Shaping a nanobody against phage tail assembly chaperone G

A leucine stands out from one helix of phage tail assembly chaperone G, from Jeotgalibacillus aurantiacus, offering a greasy foothold among polar neighbours. A 113-residue nanobody began with side chains gathered around it, and a script then tried edits, always on the best design so far, the incumbent. Nothing was measured in a lab: the structures and all effects on binding were computed.

The target sequence, possibly one domain of the protein: MEITLQVIDEQNEVEEKHFSVPFVPASTMLAYFEIEEKIENKKQLKPSEIKLYVDLIVKTFRNQFTAEEFFDGVPSHQLMGVITEFILSINKDPYADKKGEPSGERQKTVN

The starting nanobody: DVQLVESGGGLVQPGGSLRLSCAASESLPIGTLMAWYRQGPGEQRELVAVIASAGLTKYADSVKGRFTISRDNAKNMVYLLMSNLRPEDTAVYYCNRYGGGPWGQGTQVTVSS

A model of the two together, with the target as the first chain:
């Protein structure tokens, strides 16, 4: 599982930082189910609910970055897409590498 | 245990619309992601759209802007609204859990003049 954050370096230029974890532990899946229980299937997530998913991302990546670094490092229009890709990654579909989901690029979700 | 039955397919002209339905025989486990897949003639089955129980969605690039996945957890239903249909959308459409499970018979969608 991998994630890319944009950071501004000392020369005020954008740098990409890449983070990875070797596997997704079962504790991530359990915490995901607990988040889903709190969300009453609303079509629009509250900021506090978005924060729950981001905190899970941070924990799953073993605090290689903070929630603040995540929110500052994701382009604003890509936030929900990145969260959705994380959820899909913990529920990996064996057909996901086929024509429906290009495997050579990070997927961006548009809603 | 959980059976999924697809319906709503048919013959439609290019540019037309269809709404597919997927009925689950019982409530799905919390956190279950539901998806639509399709298999065209001589093709492998591919992911079309996925929806989380919280309503987060993702679409295959080929259907973005034309298809809308939705779910009604209280009714154990998943839907696929297909608009601006093209001949290449011709396939058997299957509903399943994201990550797989037993496949149903699907519902045939044919886009032809």

Numbering runs sequentially along each chain, with no antibody scheme. That leucine was the target's L88, and the binder's V50, K58 and Y98 rested against it, with K58 also forming a salt bridge to target E85. In CDR1, binder G31 and L33 met target Y32. In CDR2, binder S53 and A54 hydrogen bonded to target E36.

Trial 1 was I30K/G99M, and my read was a large predicted gain in affinity. In CDR1, I30 had leaned on the target's E36 and E37. Lysine kept the E36 contact and hydrogen bonded to the backbone of target I39, plausibly a better match for this acidic patch. In CDR3, methionine reached target G100, where glycine had made no lasting contact. The binder also repositioned, with its L56 finding target I83 and its A54 letting go of E36 and I39. Neither edit could be credited alone, and both entered the incumbent.

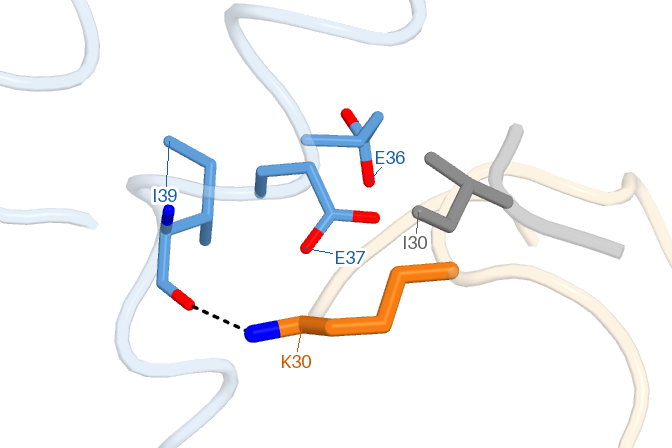
I30K near target E36, E37 and I39, with the old binder laid onto the new pose, the old side chain gray, the new one orange and target residues blue. Throughout, dashed lines are the polar contacts of just the one model drawn; the description keeps to bonds found in a majority of the models.

Trial 2 was T32S, and predicted affinity came out far lower than the incumbent's. This CDR1 threonine had only grazed target F33, yet with serine the binder could not be placed reliably. So faint a contact did not explain the result, though threonine's branched side chain may have helped shape the loop. T32 stayed.

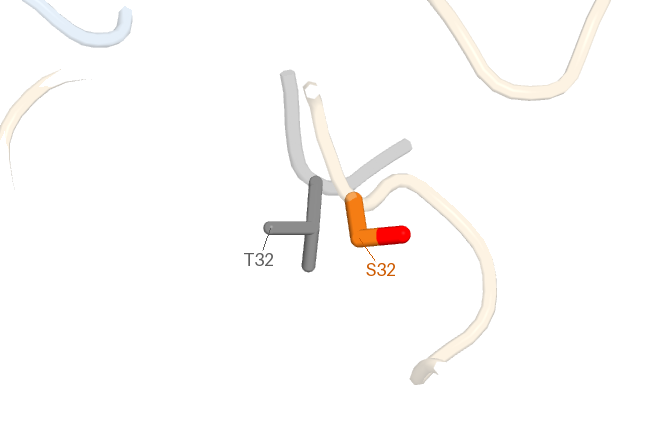
T32S, with no target residue near enough to draw.

In trial 3, carrying K58R, the binder was expected to attach about as firmly as before. Arginine at this CDR2 position reproduced the lysine's salt bridge to target E85 and its contacts with E85 and L88. Either long, positive side chain apparently served, and the lysine was retained.

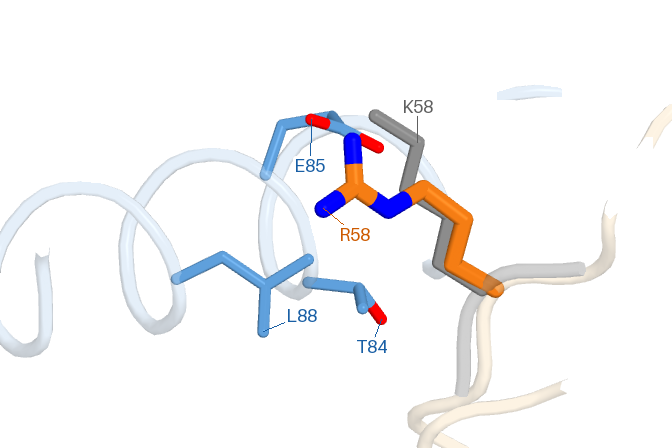
K58R beside target T84, E85 and L88.

Trial 4, S53N, was predicted to benefit binding. The CDR2 serine had hydrogen bonded to target E36, and asparagine kept that bond while adding one to target Y53. Its longer amide, both donor and acceptor, seemed well suited to spanning them. Next door, binder A54 settled against target N41 and bonded to it through its backbone, while binder G55 paired backbone to backbone with target K42. This design became the incumbent.

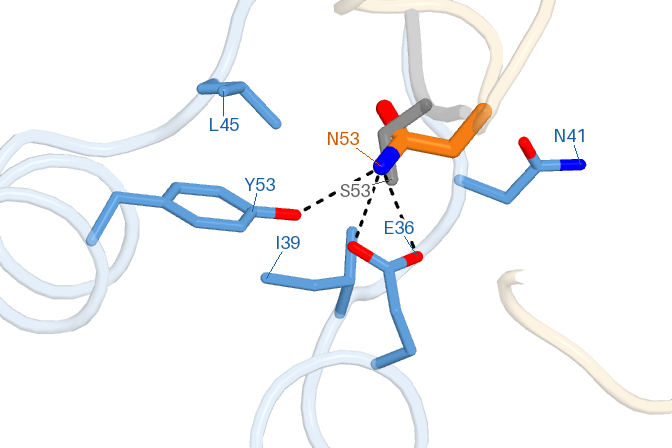
S53N among target E36, I39, N41, L45 and Y53.

For trial 5, the model suggested that Y98V severely hindered recognition of the target. Valine in CDR3 still touched target L88, as tyrosine had, but probably covered it less well than a broad ring. Binder L33 and M99 picked up contacts, while CDR2 loosened: A54 came away from target N41 and K42, and G55 lost its backbone bond to K42. The tyrosine stayed.

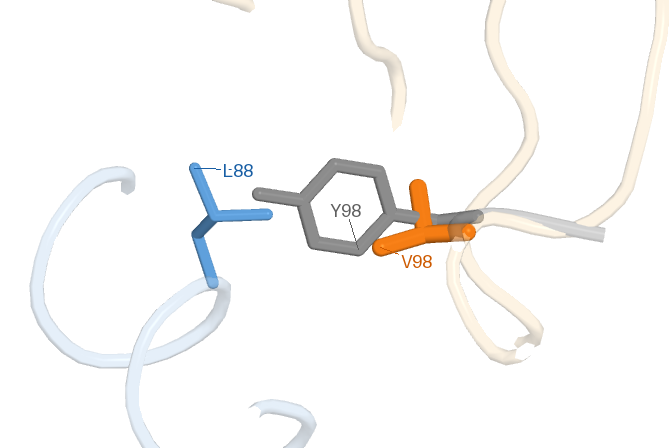
Y98V next to target L88.

Trial 6 put L33V on the binder, a probable wash for predicted binding. The CDR1 leucine had nestled against target I87, L88 and N91. The shorter valine merely brushed these and Y32, and binder K58 slipped off L88. The thinner contacts did not explain the tie, though valine did keep the spot hydrophobic. The incumbent stood.

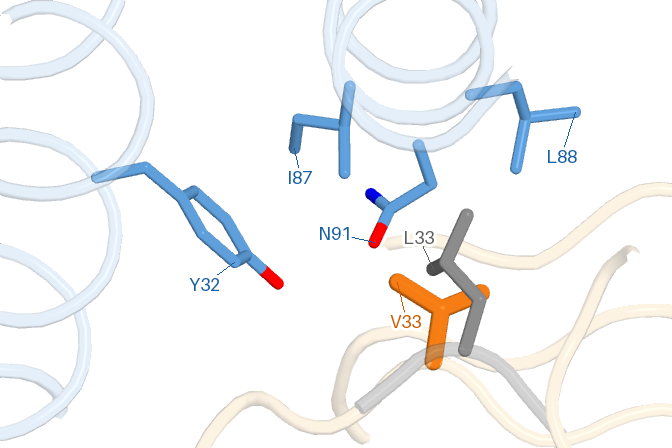
L33V facing target Y32, I87, L88 and N91.

My read on trial 7, G55A, was a probable gain in computed affinity. Alanine preserved this CDR2 position's backbone bond to target K42 and added a contact with target L45. Binder L56 moved from L45 to target T84, and the framework residue R71 gained a backbone hydrogen bond to target N41. A methyl group may have filled a small hydrophobic gap while stiffening the loop. G55A joined the incumbent.

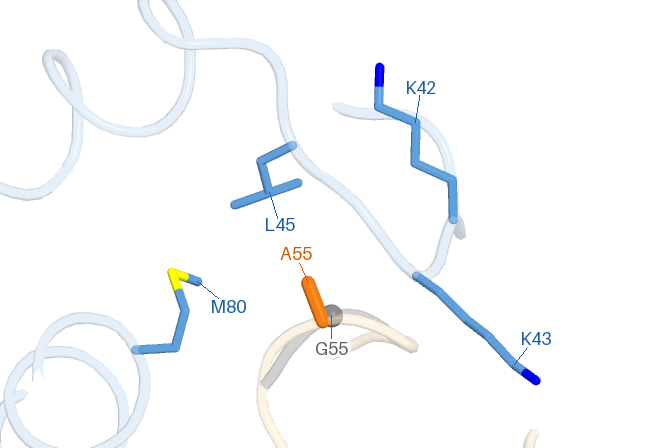
G55A beside target K42, K43, L45 and M80.

With L33E in trial 8, modelled affinity was much lower. Glutamate still touched target L88 and made a hydrogen bond to N91, but gave up the leucine's contact with I87. Pressing a charge against a largely hydrophobic patch probably cost more in shed water than the bond repaid. The edit was dropped.

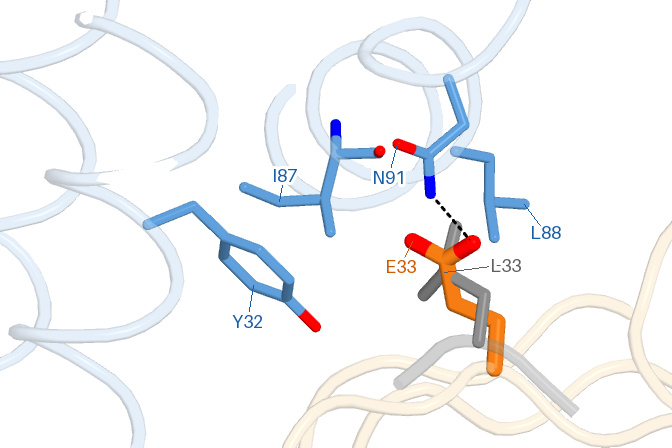
L33E with target Y32, I87, L88 and N91.

Carrying Y98W, the trial 9 binder was predicted to hold on with roughly equal firmness. Tryptophan kept the contact with target L88, hydrogen bonded to its backbone and reached target N91, as did binder M99. The extra contacts brought no clear advantage, but set beside valine, the result suggested that a large aromatic face mattered here. Y98 remained.

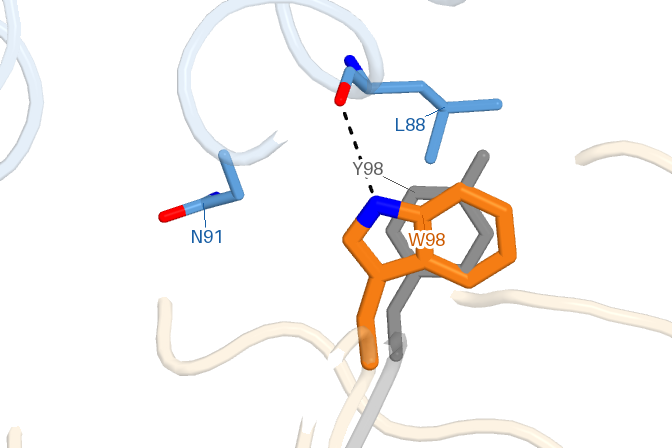
Y98W against target L88 and N91.

Trial 10, G31S, was likely detrimental to binding, by the model's estimate. The CDR1 glycine had offered a backbone hydrogen bond to target Y32. Serine lost it and lay against Y32, F33 and E36 instead. Binder K30 stopped resting on E36, and binder L56 slid from target T84 to L45. Even a small side chain seemed to crowd the helix, so glycine was kept.

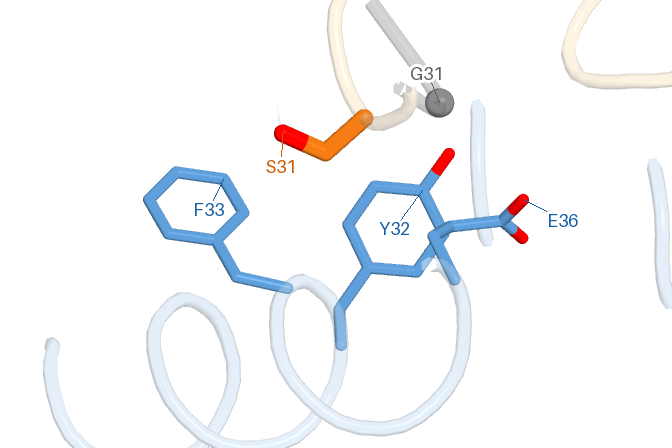
G31S beside target Y32, F33 and E36.

In trial 11, the model indicated that L33F hampered recognition. Phenylalanine retained target I87 and L88 but traded N91 for Y32, and binder L56 lost target I83. Given the valine and glutamate results, this spot appeared to favor a modest aliphatic group, with a rigid ring perhaps too bulky. The leucine stayed.

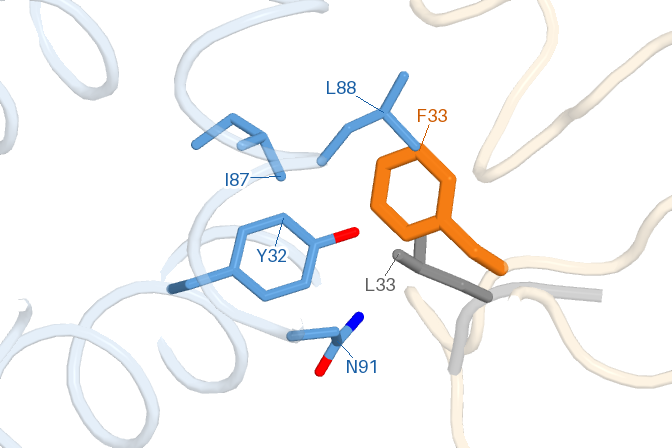
L33F among target Y32, I87, L88 and N91.

Trial 12 was T57V, and the prediction was close to a draw. Threonine and valine both just skimmed target T84 from CDR2. Swapping a hydroxyl for a methyl of similar size presumably mattered little so far out on the rim, and the incumbent was unchanged.

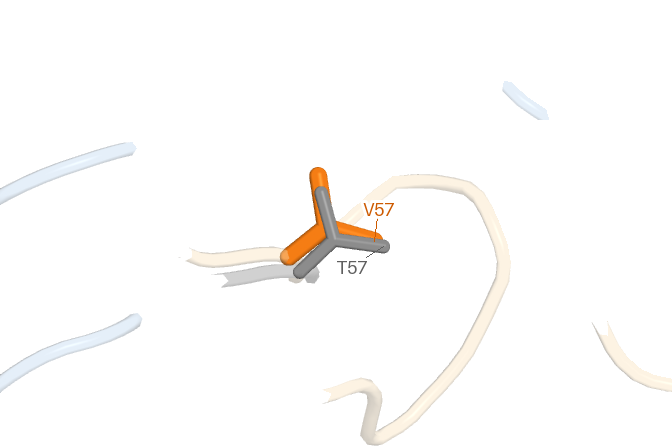
T57V, with no target residue within drawing range.

For trial 13, G31K, I read the prediction as a large loss in affinity. Lysine kept the backbone bond to target Y32 and pressed against F33 and E36, but the binder moved. Its K30 lost both the contact and the backbone hydrogen bond with E36, and its L56 again left T84 for L45. Since serine had also displaced these neighbours, lack of room was a likelier cause than any change in the Y32 bond. G31 remained.

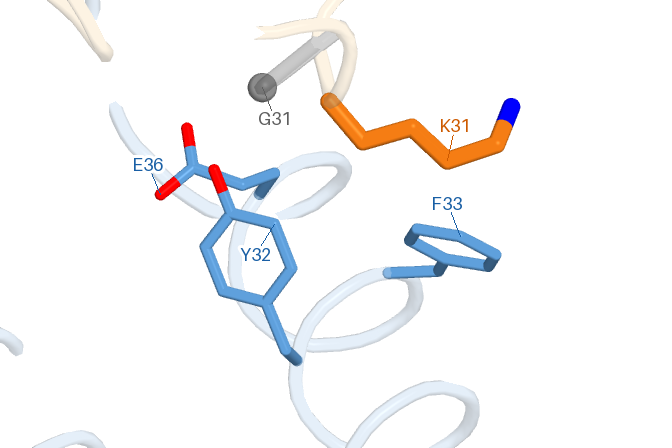
G31K near target Y32, F33 and E36.

Trial 14 combined L33F/Y98W, and computed affinity fell far below the incumbent's. F33 on the binder again met target Y32, I87 and L88, but W98 now touched only N91, abandoning L88. The binder sat differently, and its L56 lost target I83. Alone, the tryptophan had been neutral and the phenylalanine a smaller setback, so the enlarged rings probably competed for space around L88. Neither was kept.

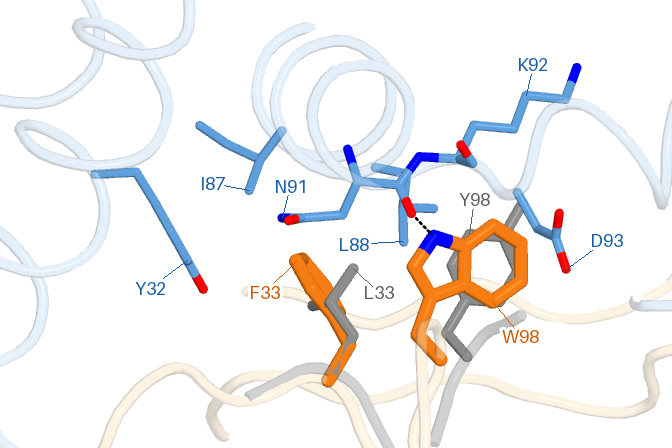
L33F/Y98W with target Y32, I87, L88, N91, K92 and D93.

With A54T/A55W in trial 15, the binder was expected to attach far less firmly. Threonine hydrogen bonded to target N41 and the K42 backbone, but lost alanine's snug contacts with K42 and K43. Tryptophan reached beyond target L45 to Y53, M80 and I87, bonding to Y53 while forfeiting the backbone pairing with K42. As the binder reoriented, its N53 and L56 lost target Y53, and its V50 lost L88. Added bulk seemed to have displaced established contacts, though the blame could not be divided. Both alanines stayed.

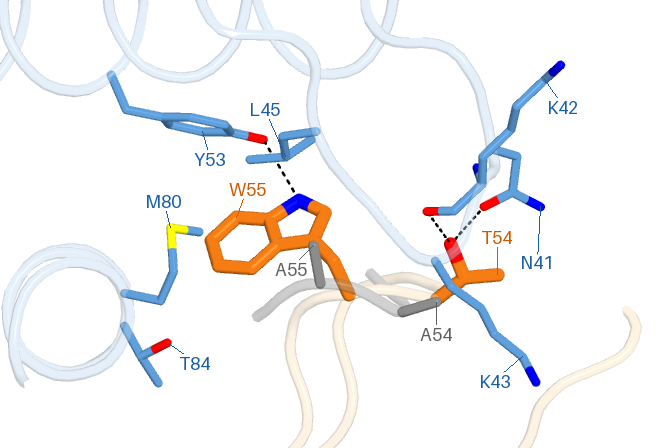
A54T/A55W among target N41, K42, K43, L45, Y53, M80 and T84.

Trial 16, N53T, was predicted to be harmful to binding. Threonine lost the asparagine's hydrogen bonds to target E36 and Y53 and only brushed the surrounding residues, while binder L56 drifted from T84 to L45. Like the original serine, it was probably too short to bridge both partners. Asparagine was retained.

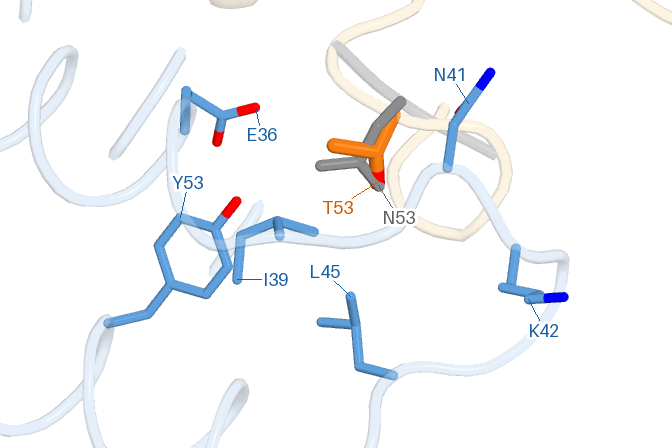
N53T near target E36, I39, N41, K42, L45 and Y53.

In trial 17, the model suggested that P29S/Y98R weakened recognition. Serine in CDR1 lost the proline's contact with target F33. Arginine left target L88 and bonded to the backbone of target G100, putting its positive charge near target K92. Binder L33 also lost I87, and R71 lost N41. Repulsion, the missing aromatic ring and a looser CDR1 were all plausible causes, but neither edit was tested alone. Both were discarded.

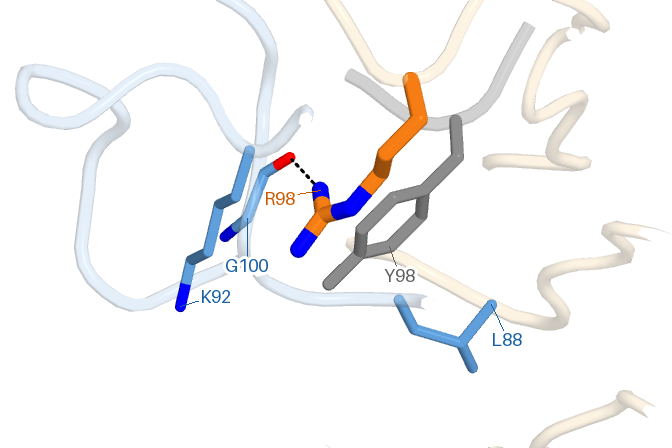
Y98R, from P29S/Y98R, with target L88, K92 and G100.

Trial 18 was A54V, a probable impairment of modelled binding. Valine still touched target N41, K42 and K43, but alanine's backbone bond to N41 disappeared, as did binder A55's to K42 and K30's to E36. The branched side chain likely held CDR2 too far from the target loop for their backbones to meet. A54 stayed.

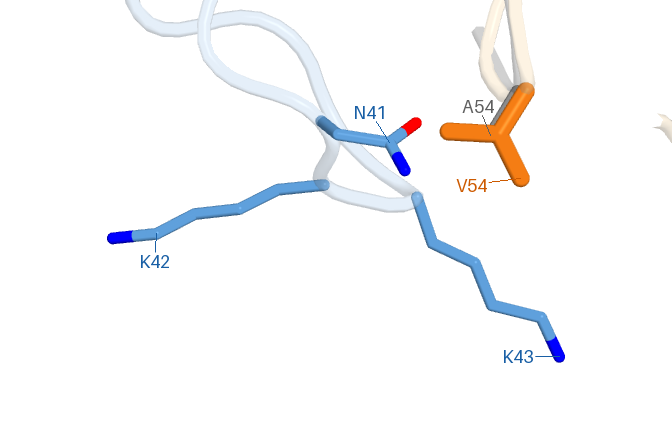
A54V against target N41, K42 and K43.

The best design overall was the incumbent from trial 7, carrying I30K/S53N/G55A/G99M. It was predicted to bind far better than the start, with a confidently modelled interface in which binder M99 lay against target K92 and W103 against target P102.

The final sequence: DVQLVESGGGLVQPGGSLRLSCAASESLPKGTLMAWYRQGPGEQRELVAVIANAALTKYADSVKGRFTISRDNAKNMVYLLMSNLRPEDTAVYYCNRYMGGPWGQGTQVTVSS

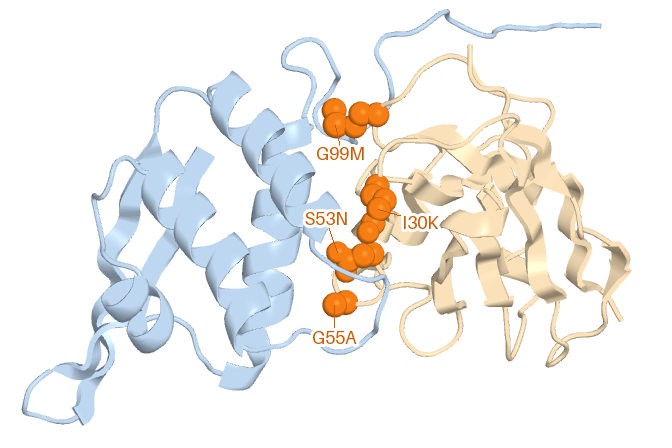
The whole final complex, with the target pale blue, the binder pale orange and side chains that differ from the start as orange spheres.

For this target, the predictions favored covering L88 and its neighbours with a modest aliphatic side chain at binder position 33 and an aromatic at 98, with V50 alongside and lysine or arginine at 58 to pair with target E85. Along the helix bearing target Y32 and E36, they favored glycine at binder 31 and retaining T32. Lysine at 30 and methionine at 99 were supported only as a pair. In CDR2, they favored asparagine at 53 to bridge target E36 and Y53, followed by alanines at 54 and 55, small enough to allow backbone bonds to the target's N41 and K42.

The predictions argued against a side chain at binder 31, a negative charge or a ring at 33, a small residue at 98, and extra bulk at the tip of CDR2. Several edits that added local contacts were still predicted to weaken binding, apparently because they pushed the rest of the binder out of place.